The target is Cupin.

Target sequence: MKVNVDDISGTLVKDNETYVVFDNTTLNKLILSKTILYPEKSTTGHKHPGQEEIYHFVHGHGTIEVDALTQEVSPGSIVLINDGAFHRVHNVSSYENLVFVCIFDGKRDH

Starting minibinder sequence: GELEELERIAQEIVDLAYEYGGKRFARSSRRSFQEFIASDASFEEKREKLLRTREKMRELVEESR

A model of the two together, with the target as the first chain:
């Protein structure tokens, strides 16, 4: 199955004032997710014990916090999140979405 | 004029982005503001949002010291 970042053939799992999130659950062990993070918004900071994540940024620019390290992200940035690491994404723009794709093992938490 | 003011604010943002995250981050920032300045938004909306982004970039640079 091939998808494109414009449409990952996912189910809408979040739609609020912060972001829109789609999950493609075609695979058994991995979830492919896409997030459209609205201007000036940040994701909720989380740790996911037993779960590794890959973030791939495709549009916009911002920062990602991984434990104590905050780094810039822009299109082409790929960030590896180890099992149990805290992570949070910030959109620094007041006018443009920050769009990224995630791959993670396991299931989406509540 | 209005365009020159918007471009001046945006260039300050790009300079801060370069200081914070280097050439790649600054390039993304430049592309972003160029698209926004060219959009249908009003001058006042463009000016306000660029000023807010500049403030956020100033905070990022200060925190990185």

All structures here are computed, and the effect of each mutation is inferred from a model's assessment of the predicted interface rather than measured.

The first variant pairs G21K with K49Q, and it is much less likely to bind, by the model. In the template, the best design so far, Gly21 on helix 1 only grazes the target's Glu72, while Lys49 on helix 3 rests against the target's Ser94 and Tyr95. The variant has no reliable docked position, and either mutation could be responsible.

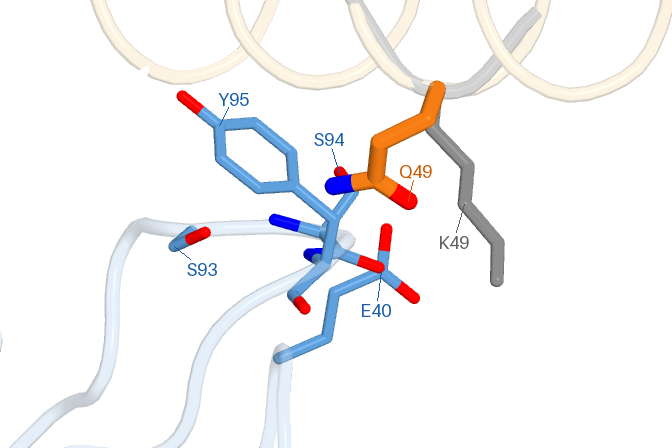
K49Q near the target's Glu40, Ser94 and Tyr95, overlaid on the template's pose, with the old side chain gray, the new one orange and target residues blue. Throughout, dashed lines are the polar contacts of just the one model drawn; some don't hold up in repeat predictions, and the text doesn't count them.

F25K, on helix 2, is expected to hurt badly. The template's Phe25 packs against the target's His61 and Glu72. Lysine might seem a natural partner for that glutamate, but the model can no longer place the binder with confidence, which suggests that the ring's broad surface matters more than a possible charge pair.

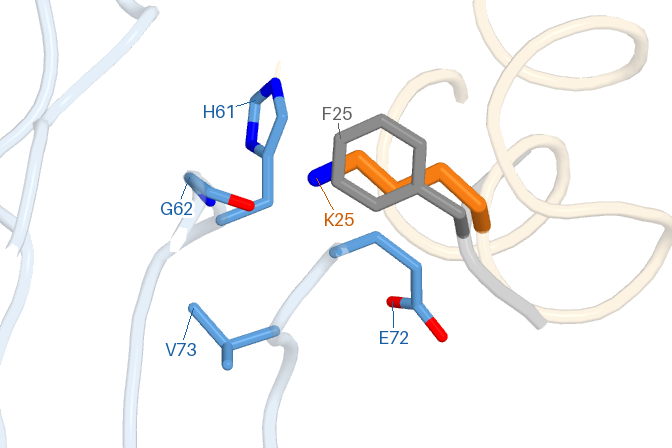
F25K overlaid on the template's pose, near the target's His61 and Glu72.

With S32D, binding becomes far less likely in the model. Ser32, on helix 2, hydrogen-bonds to the target's Tyr95 and Glu96, and the variant finds no dependable pose. Aspartate probably suits this spot poorly because it replaces a hydrogen-bond donor with a negative charge beside a glutamate.

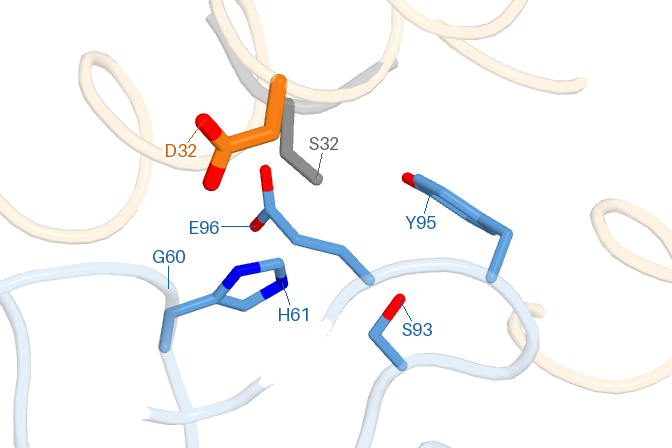
S32D overlaid on the template's pose, near the target's Tyr95 and Glu96.

R24D is expected to hurt. From helix 2, Arg24 hydrogen-bonds to the target's Ser74 and to the backbone of its Pro75. Aspartate, short and lacking arginine's donors, merely brushes Ser74. The bond from the binder's Ser32 to the target's Tyr95 also disappears.

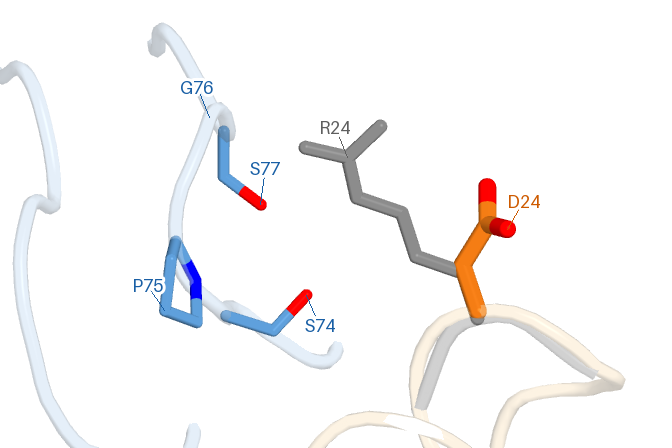
R24D beside the target's Ser74 and Pro75.

The model rates K49I as much less likely to bind. The packing of Lys49 against the target's Ser94 and Tyr95 gives way to an uncertain pose. Lysine may lie along this loop in a way that a shorter, branched side chain cannot, so greater hydrophobicity does not guarantee better packing.

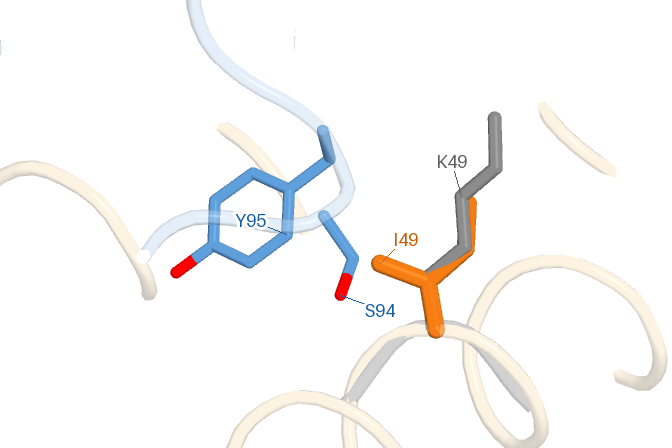
K49I overlaid on the template's pose, beside the target's Ser94 and Tyr95.

F25V is expected to do serious harm, and it leaves the binder without a trustworthy placement. Valine keeps the position nonpolar but is probably too small to span the target's His61 and Glu72. Together with the lysine result, this points to a need for the size and flatness of phenylalanine.

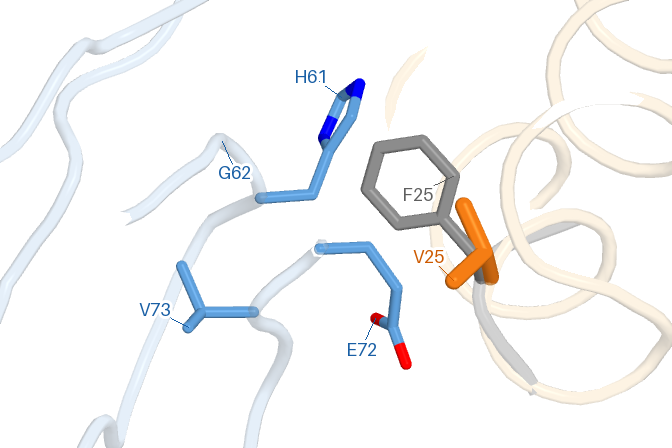
F25V overlaid on the template's pose, near the target's His61 and Glu72.

S29I, on helix 2, is expected to help greatly, and this variant becomes the template. Ser29 hardly reaches the target's His61, whereas isoleucine packs against it, plausibly covering the ring with nonpolar surface. The binder's Ser28 now hydrogen-bonds to His61 as well, and its Phe25 extends its packing to the target's Ser74. Elsewhere, the target's Glu96 loses both a salt bridge with the binder's Arg31 and an unfavorable closeness to the binder's Glu35. The binder's Leu50 also slips off the target's Tyr95.

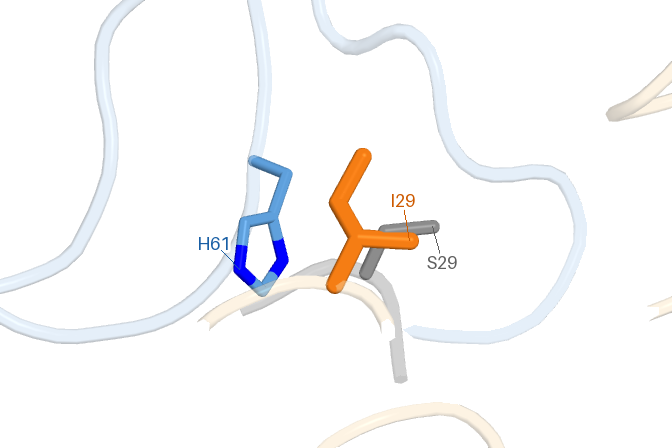
S29I beside the target's His61.

L50F, on helix 3, makes the design far less likely to bind, by the model. Leu50 has no consistent target contact in this template, yet the variant cannot be docked with confidence. The contacts do not explain this, although a bulkier ring might disturb the binder's own helix packing.

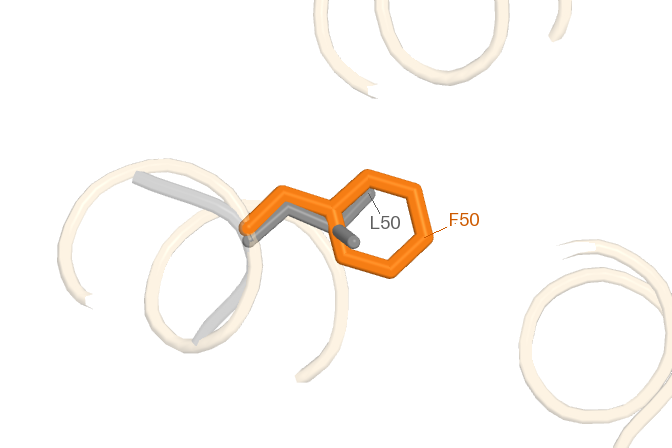
L50F overlaid on the template's pose, with no target residue close enough to draw.

A large setback is expected from L60R. Leu60, late in helix 3, packs against Thr63 on a target strand, and with arginine no convincing pose emerges. A long, charged side chain is probably a poor substitute at this compact contact.

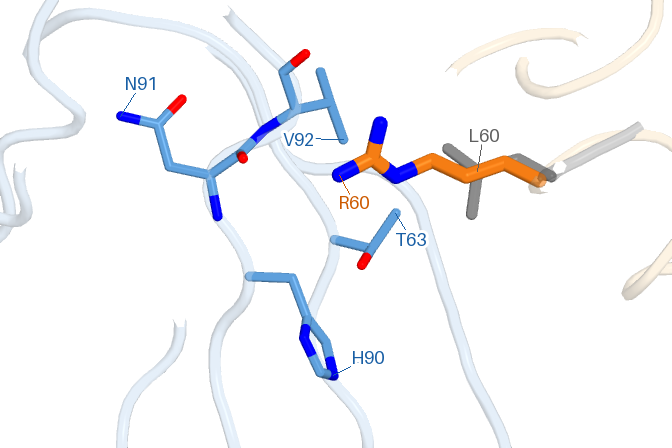
L60R overlaid on the template's pose, near the target's Thr63 and Val92.

Q11E and I29L together are expected to help, and both pass into the template. Position 11, on helix 1, makes no lasting target contact as either residue. Leu29 keeps the packing against the target's His61 and adds a backbone hydrogen bond to it, perhaps because leucine's shape lets the helix sit more comfortably. That is the likelier source of the gain, but neither mutation is tested alone.

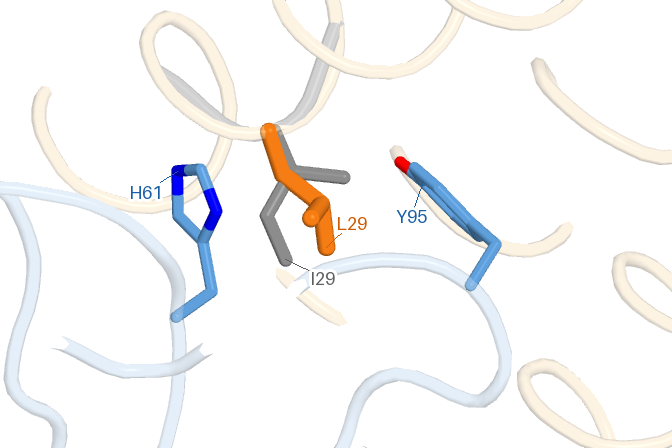
I29L near the target's His61 and Tyr95.

By the model, F33R is less likely to bind. Phe33, on helix 2, packs against the target's Tyr95, while arginine makes only glancing contact. It appears to give up the aromatic packing with nothing in return.

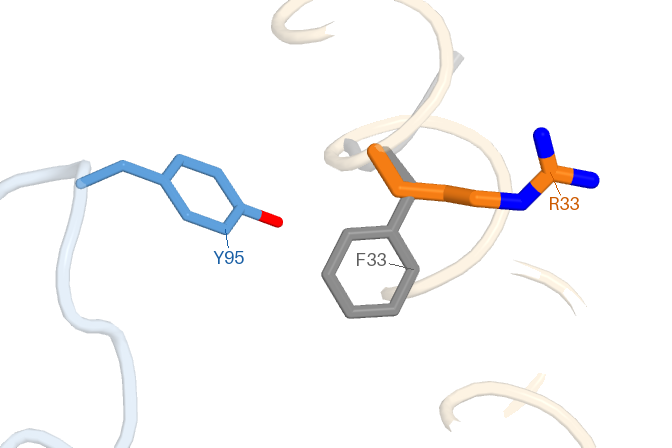
F33R beside the target's Tyr95.

F25K, tried on the current template, is again expected to hurt severely. Phe25 now lies against the target's His61, Glu72 and Ser74, and lysine once more leaves the pose unresolved. The improved contacts nearby evidently cannot make up for the ring.

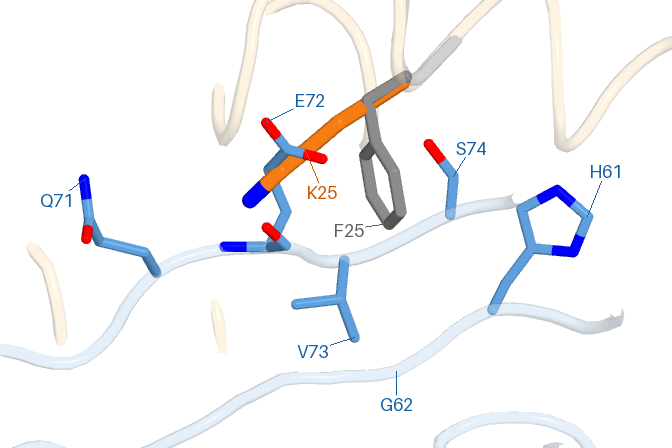
F25K overlaid on the template's pose, near the target's His61, Glu72 and Ser74.

L60Y lowers the modelled likelihood of binding. Tyrosine keeps leucine's contact with the target's Thr63 and also reaches its Val92. Meanwhile, the binder's Met57 gains contact with Val92 and its Lys56 loses it. The larger ring may nudge helix 3 into a poorer fit, despite touching more of the target.

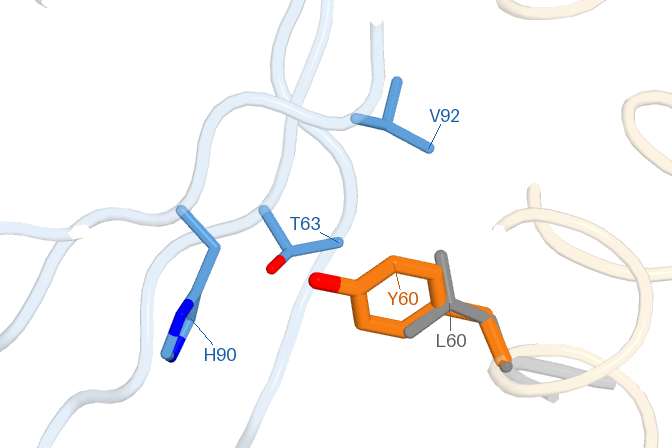
Close-up of L60Y with the target's Thr63 and Val92.

F33G is expected to help, and it is carried into the template. The ring that packed on the target's Tyr95 is gone, but Gly33 forms a backbone hydrogen bond to that tyrosine, and the binder's Leu50 and Thr53 now pack against it. Removing the side chain seems to let Tyr95 settle between helices 2 and 3. This would also fit the arginine result, since arginine loses the packing without freeing the space.

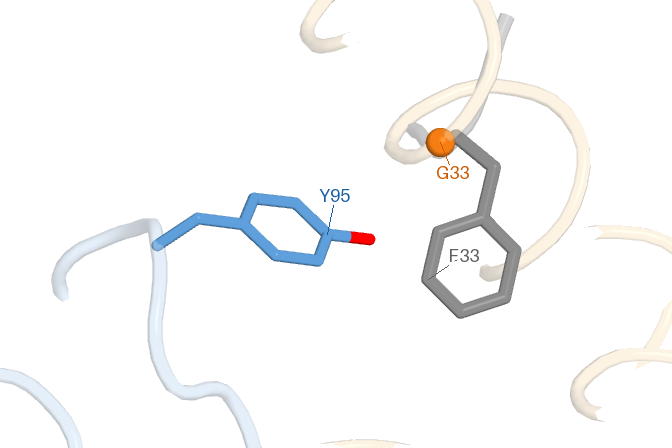
F33G beside the target's Tyr95.

The variant combining F36M and L60A is much less likely to bind, by the model. Met36, on helix 2, still packs on the target's Tyr95 as phenylalanine did, but Ala60 no longer holds contact with the target's Thr63. Helix 3 also changes its contacts. The binder's Leu50 leaves Tyr95, its Lys49 trades packing on the target's Ser94 for a backbone hydrogen bond, its Thr53 gains a bond to Ser94, and its Lys56 meets the target's Glu40. The new contacts apparently do not offset the lost packing, though the two mutations cannot be judged separately.

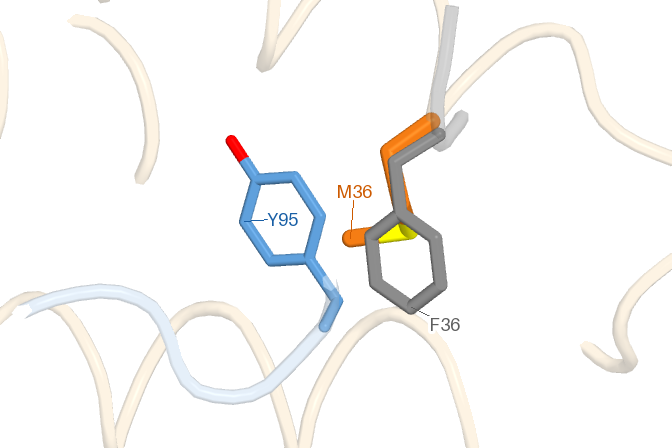
F36M beside the target's Tyr95.

E7R with L29R is expected to hurt a great deal. Glu7, on helix 1, has no regular target contact, whereas Leu29 both packs on the target's His61 and bonds to it through the backbone. The variant has no credible pose. A charge replacing that leucine is the more obvious suspect, but the charge reversal at position 7 may contribute.

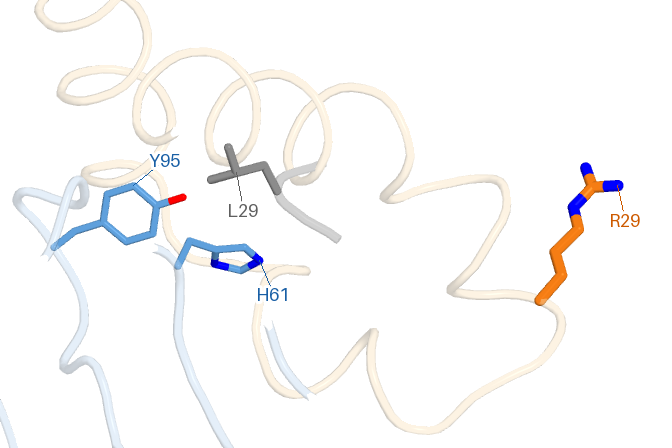
L29R overlaid on the template's pose, near the target's His61 and Tyr95.

The best design overall is the F33G variant, which differs from the start by Q11E, S29L and F33G. Its interface is confidently predicted, and by the model it is far more likely to bind than the starting design.

Final sequence: GELEELERIAEEIVDLAYEYGGKRFARSLRRSGQEFIASDASFEEKREKLLRTREKMRELVEESR

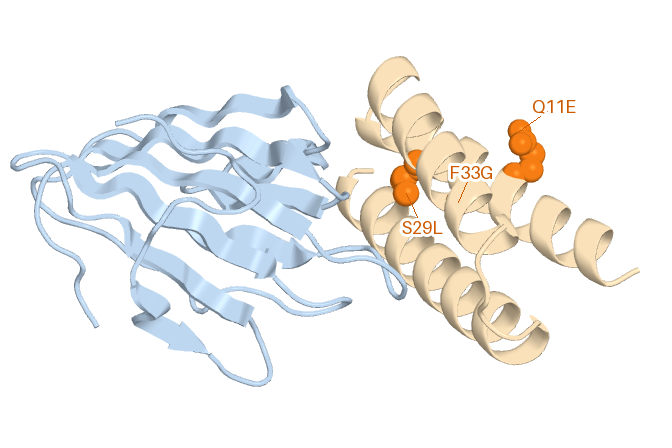
The final complex, with the target pale blue, the binder pale orange and the side chains that differ from the start as orange spheres.

The predictions favor a binder that fits closely around two target rings, His61 and Tyr95. At His61, they favor phenylalanine at binder position 25 and a medium-sized aliphatic residue, leucine or isoleucine, at 29, with the binder's Ser28 supplying hydrogen bonds. At Tyr95, they favor room, with glycine at binder position 33 and the binder's Phe36, Lys49, Leu50 and Thr53 packing around the ring. A small, neutral hydroxyl at binder position 32 suits the target's Tyr95 and Glu96, and leucine at 60 suits its Thr63 better than arginine or tyrosine does. The binder's Tyr20, against the target's Thr63 and Glu72, and its Arg52, in a salt bridge with the target's Glu40, persist but are never varied.

In the binder, the predictions argue against aspartate at 24 or 32, lysine or valine at 25, arginine at 33, isoleucine at 49 and phenylalanine at 50. Arginine at 29 and alanine at 60 are also suspect, though each is seen only alongside another mutation.